Q: What is the target?

A: It is a BFN domain-containing protein from Methanomicrobiales, possibly just one domain of it. Every structure and binding effect discussed here comes from computation, not measurement.

Q: The target sequence is: MELVTCQVQGVYFASSEFGVAPVVLLETPEHLYIPIFIGIYEAISINNALNGPRSARPMTHDLFADTLQQLGATIREVTIDTLEDGVYYATISLDFGSGDLSIDCRPSDGIALAVRLQSPVLVDDMLLKDAAVPSDMLPEMRDIDAGFG

The starting minibinder is: GRKYSFFVLNYEAKAKLIEFLADLFGLSEEQREIFRRRIKNGAKAEKRDDPGDGVPPFDFLLSMILRYFRKRKNVKIEVDEDGIVEVEDLEQ

In silico complex, binder last:
């Protein structure tokens, strides 16, 4: 398995003639883009991690990241490694110092934690051939926060 | 230029449009297979009862593909709300 480190470029509302949907955009070193269509709550969570500020209370991903840190665990990496029936799956690699743990997750949950903990996000090279597109193929994108000013 | 019209209501109609555009732009068989897999996965993603984090949904994917082909100066592509897609080959 060959893995490619990607940047979490941003979270957007993508629009087209057929609708609007939230998307997290990953960027390859060659400046190709991987649009992953996610839920609105996960998009808000990732956006908050990228751009702060947080609410007065921790949201679920905040609590999860805080819990890992208090337990002394780190995320070595989050890997998007499987595409099945149009759905991406990811793995969180946790390091406890005394051992390792791999946890299957949605890409959005893995990315939400990775951004908070400053851990790398990787994509299986075998997925990039189909998943990565040039910027001019991307739909019109608007920042999640743009509607709030 | 020659004009072509497509009525893209379903998967097979959308797939035919994309094969037509692939022919028009002379895409390699490898590139065509990439588009075919994208279309298949997009259609599968729309069928799920509980869609997870996924590839572009099929209707979104069509829009992305049309946007890609519109960048060529030698074709004009217009889409209306009724699902009619008109392609004009400006080289002819």
């Amino acid at each position: 398995m060959e893995l490619v480190t990607c940047q979490v470029q941003g979270v957007y509302f993508a629009s087209s003639e057929f609708g609007v949907a939230p998307v997290v955009l990953l960027e390859t070193p060659e400046h190709l883009y991987i649009p992953i269509f996610i839920g609105i709550y996960e998009a808000i969570s990732i956006n908050n991690a990228l751009n702060g500020p947080r609410s007065a209370r921790p949201m679920t991903h905040d609590l999860f990241a805080d819990t890992l840190q208090q337990l002394g665990a780190t995320i070595r990496e989050v890997t998007i490694d499987t595409l099945e029936d149009g759905v991406y799956y990811a793995t969180i690699s946790l390091d406890f110092g005394s051992g390792d743990l791999s946890i299957d997750c949605r890409p959005s949950d893995g990315i939400a934690l990775a951004v908070r903990l400053q851990s790398p996000v990787l994509v299986d090279d075998m997925l990039l051939k189909d998943a990565a597109v040039p910027s001019d193929m991307l739909p019109e994108m608007r920042d999640i926060d743009a509607g709030f000013g | 230029g020659r004009k072509y019209s497509f009525f893209v209501l379903n998967y097979e109609a959308k797939a035919k449009l994309i094969e037509f555009l692939a022919d028009l732009f002379g895409l390699s068989e490898e590139q065509r297979e990439i588009f075919r897999r994208r279309i298949k996965n997009g259609a599968k993603a729309e069928k799920r009862d509980d869609p997870g984090d996924g590839v572009p949904p099929f209707d979104f994917l069509l829009s992305m593909i049309l946007r890609y082909f519109r960048k060529r100066k030698n074709v004009k592509i217009e889409v209306d709300e009724d699902g009619i897609v008109e392609v004009e080959d400006l080289e002819q």

Where is the site?

A: It spans the target's strands and loops around Phe18, Phe37 and Asp85 to Tyr88, along with Arg106 to Ser108 and Lys129 to Pro139. The binder presents its second and third helices and the loop between them. Each trial makes substitutions in the best binder so far, the incumbent, and is compared with it.

Q: What happens with Phe60Trp and Val79Leu?

A: Phe60 lies against target Ala14 to Ser16, Gly19 to Ala21 and Phe37, while Val79 grazes target Glu17. Computed binding goes down sharply. Both replacements reach target Phe18, but binder Lys44 loses its salt bridge to target Asp85. Tryptophan may be too bulky here, though the contacts do not establish that.

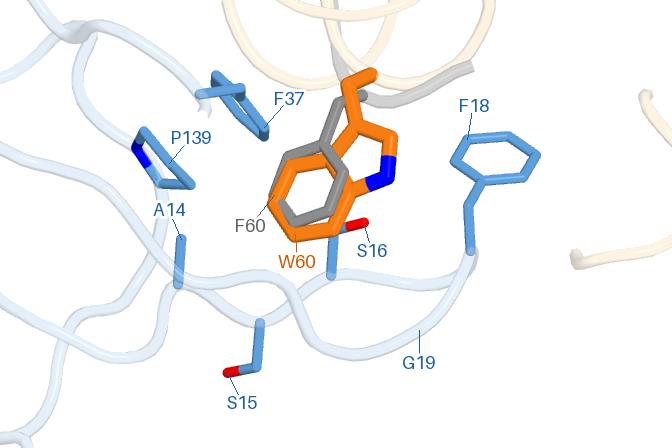
Phe60Trp near target Phe18, Phe37 and Pro139, with the old side chain gray, the new one orange and target residues blue. Each close-up shows one of several predicted models, with close polar atoms joined by dashes; only those that persist from model to model count as bonds in the text.

Q: And Asp59Lys with Arg67Asn?

A: Both are in the third helix: Asp59 touches target Phe18, and Arg67 meets target Pro139 and hydrogen-bonds to the Leu138 backbone. Predicted binding is improved, so the pair enters the incumbent. Lys59 still touches Phe18, while Asn67 keeps the hydrogen bond and rests against target Met137. A shorter polar side chain may fit that stretch better, but either substitution could be responsible.

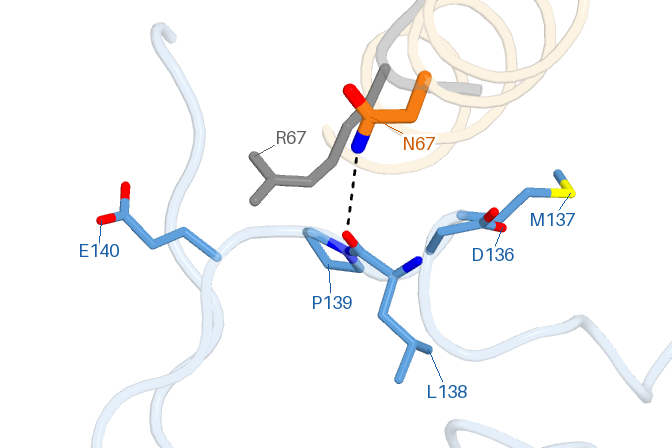
Arg67Asn beside target Met137, Leu138 and Pro139.

Q: What about Arg38Ala with Met64Ile?

A: Arg38, in the second helix, hydrogen-bonds to the backbone of target Asp130 and Ala132; Met64, in the third, contacts target Val133, Met137 and Pro139. The pair is predicted to weaken binding greatly. Ala38 has no lasting contact and Ile64 keeps only Pro139, so both probably lack the necessary reach.

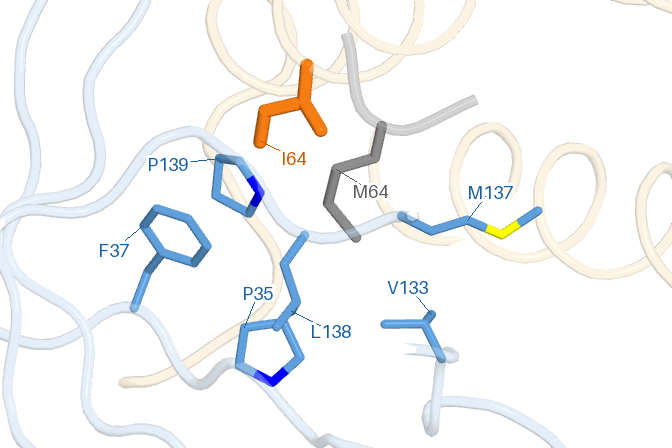
Met64Ile near target Val133, Met137 and Pro139.

Q: How do Arg38Met and Val79Leu fare?

A: Arg38 has those backbone hydrogen bonds, and Val79 skims target Glu17. This is expected to be a much weaker binder. Leu79 meets target Phe18, but Met38 only brushes target Val133, and salt bridges to target Asp130 and Asp85 disappear. Methionine is long but cannot donate arginine's hydrogen bonds, a plausible cost.

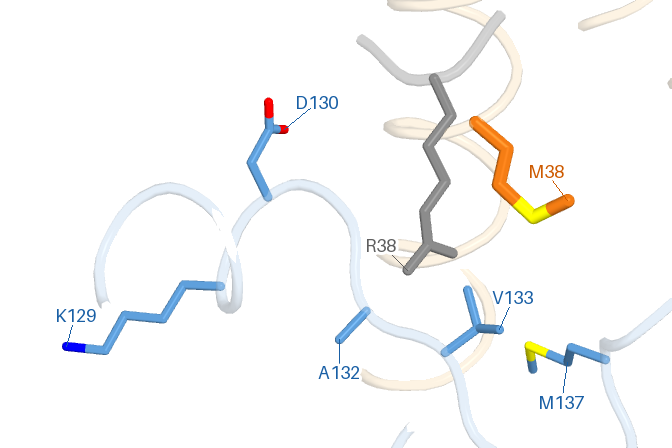
Arg38Met near target Asp130, Ala132 and Val133.

Q: What do Lys44Met and Lys71Gly do?

A: Lys44 forms a salt bridge with target Asp85, and Lys71 leans on target Asp136. Computed binding goes down. Met44 stays against Asp85 without a charge, Gly71 loses contact, and binder Arg72 loses its salt bridge to Asp136. Poorer pairing with these acids is a likely cause, and glycine may also loosen the helix.

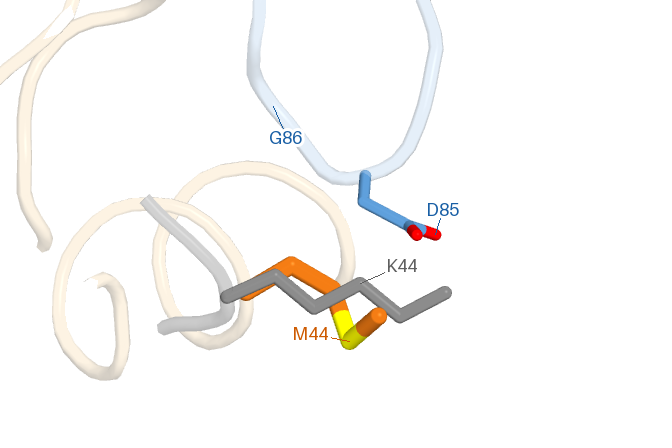
Lys44Met beside target Asp85 and Gly86.

Q: And Leu9Pro with Ser63Val?

A: Leu9 sits in a loop with no regular target contact; Ser63, in the third helix, only skirts target Ser16 and Glu17. The pair is predicted to be advantageous and joins the incumbent. Pro9 remains off the interface, while Val63 and binder Leu62 now nestle against target Phe18. Nonpolar cover for that ring is a reasonable explanation, although proline could help by stiffening its loop.

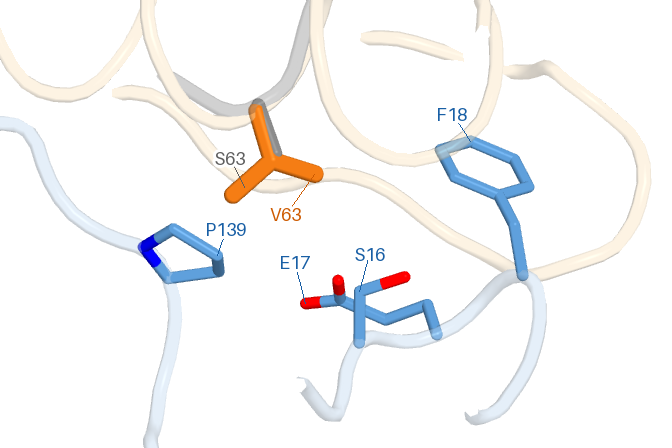
Ser63Val near target Ser16, Glu17 and Phe18.

Q: What comes of Lys16Arg with Lys59Glu?

A: Lys16, in the first helix, makes no consistent target contact, and Lys59 touches target Phe18. Predicted binding is reduced. Arg16 likewise stays off the target and Glu59 still touches Phe18, so the contacts leave the decline unexplained.

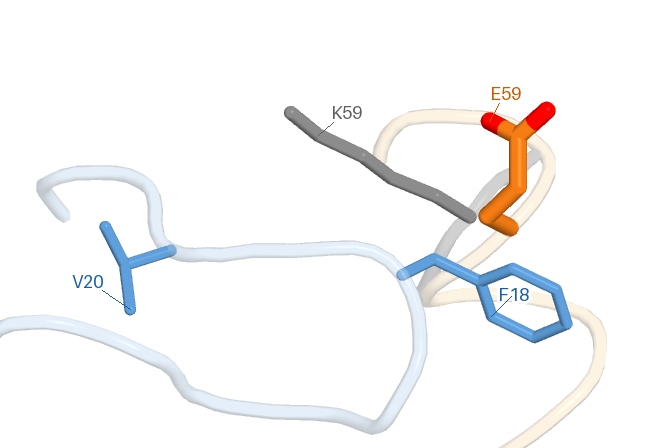
Lys59Glu near target Phe18 and Val20.

Q: How about Arg38Lys with Asn67Arg?

A: In the incumbent, Arg38 hydrogen-bonds to the backbone of target Asp130, and Asn67 to that of target Met137 and Leu138. The pair is predicted to weaken binding. Lys38 keeps its bond, and Arg67 bonds to the target backbone at Asp136 and Leu138. With bonds still in place, geometry may be the difference, but neither substitution is isolated.

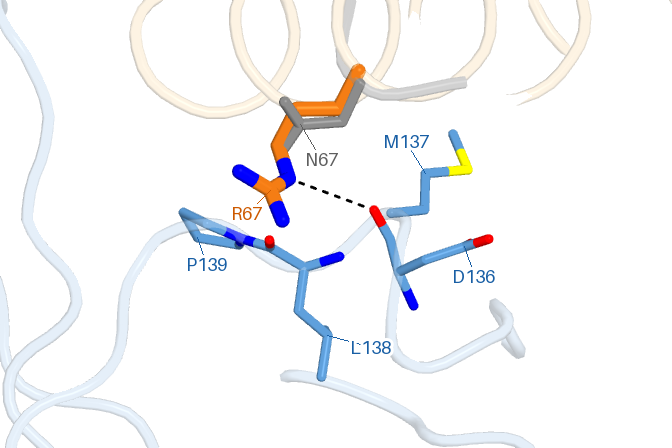
Asn67Arg beside target Asp136, Met137 and Leu138.

Q: What follows from Asp53Leu and Glu81Ala?

A: Asp53, in the connecting loop, touches target Ile38, Arg106 and Pro107 and hydrogen-bonds to both the side chain and backbone of Ser108. Glu81 hardly meets target Glu17. Computed binding goes down steeply. Leu53 keeps a backbone bond to target Tyr88 but loses those to Ser108, and Ala81 is out of contact. This polar niche probably needs a hydrogen-bond acceptor.

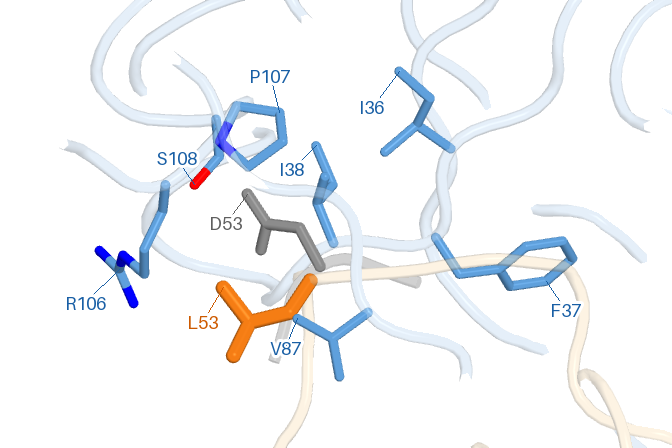
Asp53Leu near target Arg106, Pro107 and Ser108.

Q: And Ile34Val with Lys71Asn?

A: Ile34, in the second helix, rests on target Lys129, and Lys71 on target Asp136. Predicted binding is essentially unchanged, and the incumbent stays. Val34 only grazes Lys129 and Asp130, while Asn71 adds a hydrogen bond to the Asp136 backbone. The effects may be small, or may cancel.

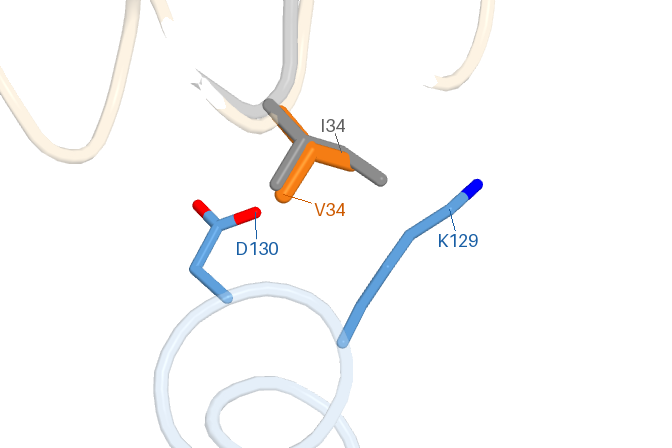
Ile34Val beside target Lys129 and Asp130.

Q: What do Met64Val and Gly83Trp bring?

A: Met64 now spans target Val133 and Met137 to Pro139, while Gly83, in a strand, has no persistent contact. The pair is predicted to be highly damaging. Trp83 reaches target Phe18, but Val64 retains only Met137. Like isoleucine, branched valine seems to underfill this nonpolar patch, though tryptophan could also strain the binder's fold.

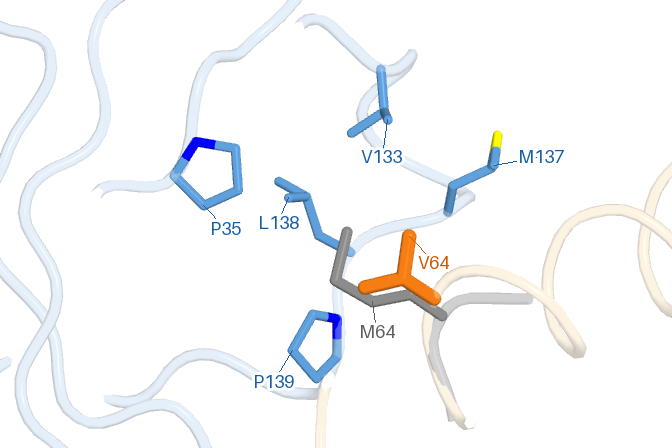
Met64Val near target Val133, Met137, Leu138 and Pro139.

Q: How do Lys59Ile and Asp80Asn compare?

A: Lys59 lies against target Phe18, and Asp80 lightly touches target Glu17 and Phe18. A weaker binder is expected. Ile59 keeps the ring contact and Asn80 brushes only Glu17. Salt bridges to target Lys129 and Asp85 vanish elsewhere, but the local contacts do not explain why.

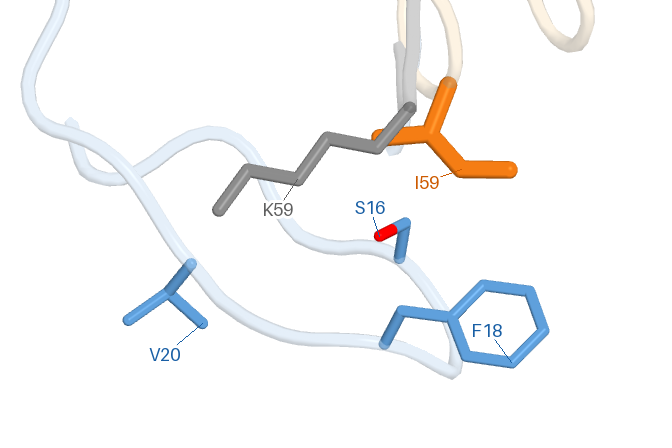
Lys59Ile near target Ser16, Phe18 and Val20.

Q: What if Lys59Glu comes with Lys71Ser?

A: These lysines touch target Phe18 and Asp136, respectively. The pair is predicted to be tolerated, without displacing the incumbent. Both replacements keep those contacts. Neither positive charge seems essential, so the earlier decline with Lys59Glu may reflect Lys16Arg or that particular combination.

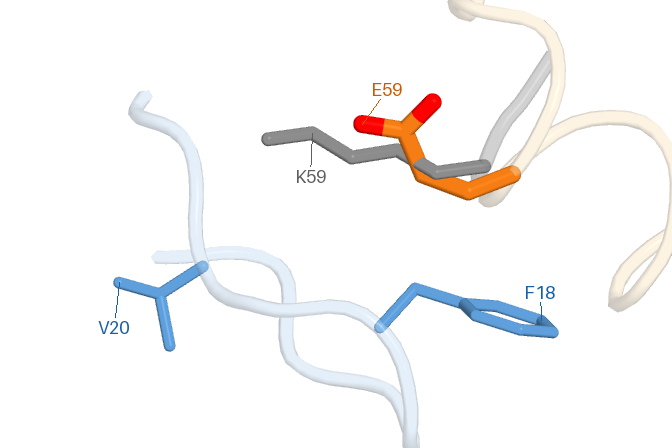
Lys59Glu beside target Phe18 and Val20.

Q: And Gly54Trp with Leu62Tyr?

A: Gly54, in the connecting loop, makes a backbone-to-backbone hydrogen bond with target Phe37, and Leu62 touches target Phe18. Predicted binding is about the same, so neither is kept. Both interactions survive, while others shift nearby. Position 54 probably accepts bulk because it works through its backbone.

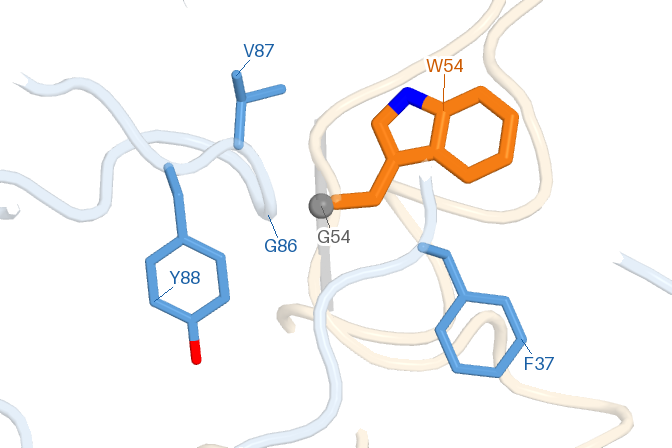
Gly54Trp near target Phe37, Val87 and Tyr88.

Q: What about Arg38Glu with Asp53Asn?

A: Arg38 bonds to the backbone of target Asp130, and Asp53 to target Ser108, beside Arg106. Predicted binding is greatly reduced. Glu38 scarcely reaches Asp130, which may repel it. Asn53 preserves the Ser108 bonds but loses contact with Arg106, so the missing negative charge could matter too.

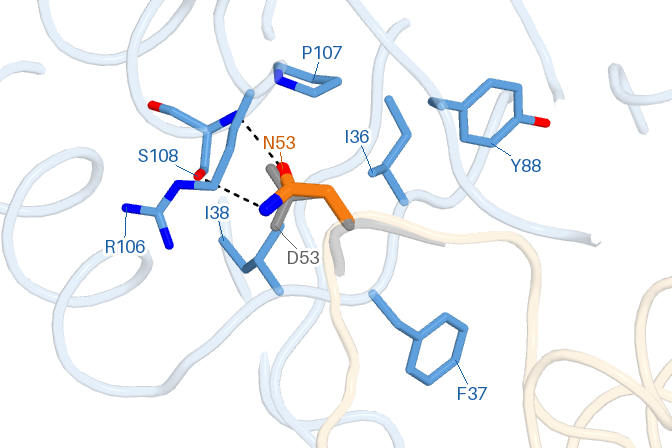
Asp53Asn near target Arg106, Pro107 and Ser108.

Q: How do Arg72Leu and Val79Leu turn out?

A: Arg72 forms a salt bridge with target Asp136, and Val79 now contacts target Phe18. Computed binding goes down. Leu72 loses contact, though binder Lys71 takes over the bridge. Leu79 stays on Phe18 while binder Leu62 and Val63 leave it, suggesting crowding around the ring.

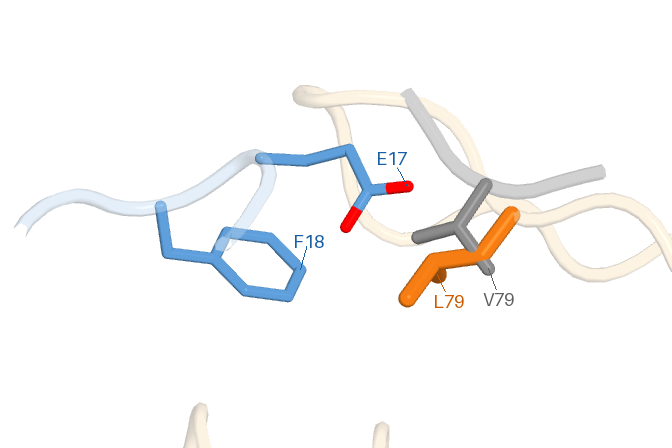
Val79Leu beside target Glu17 and Phe18.

Q: Which design is best overall?

A: The incumbent carrying Leu9Pro, Asp59Lys, Ser63Val and Arg67Asn. It is expected to be a much stronger binder than the start, with a confidently modelled interface.

Its sequence is: GRKYSFFVPNYEAKAKLIEFLADLFGLSEEQREIFRRRIKNGAKAEKRDDPGDGVPPFKFLLVMILNYFRKRKNVKIEVDEDGIVEVEDLEQ

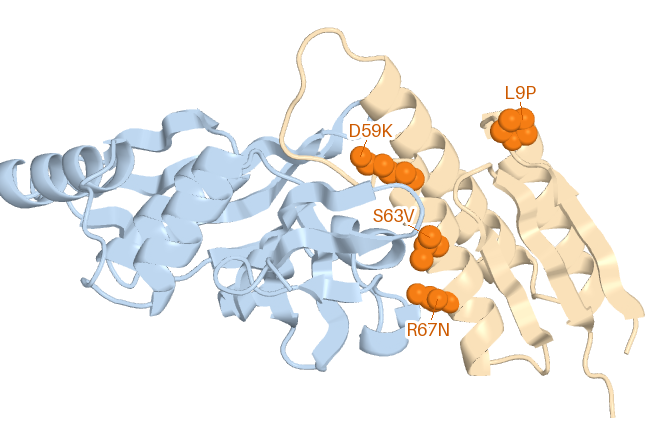
The whole final complex, with the target pale blue, the binder pale orange and side chains that differ from the start as orange spheres.

Q: What does this target want from a binder?

A: Substitutions came in pairs, so individual preferences are inferences. The predictions favor Phe60 near target Phe37, a long, flexible Met64 across target Val133 and Met137 to Pro139, and nonpolar side chains such as Val63 around target Phe18. They also favor Arg38 and Asn67 hydrogen-bonding to the target backbone, Asp53 at target Ser108, and positive charges at binder positions 44 and 72 facing target Asp85 and Asp136.

Binder positions 34, 54, 62 and 71 appear more forgiving, and 59 gives mixed results. The predictions argue against replacing Arg38 or Asp53, putting short branched residues at 64, and enlarging Phe60 or Val79.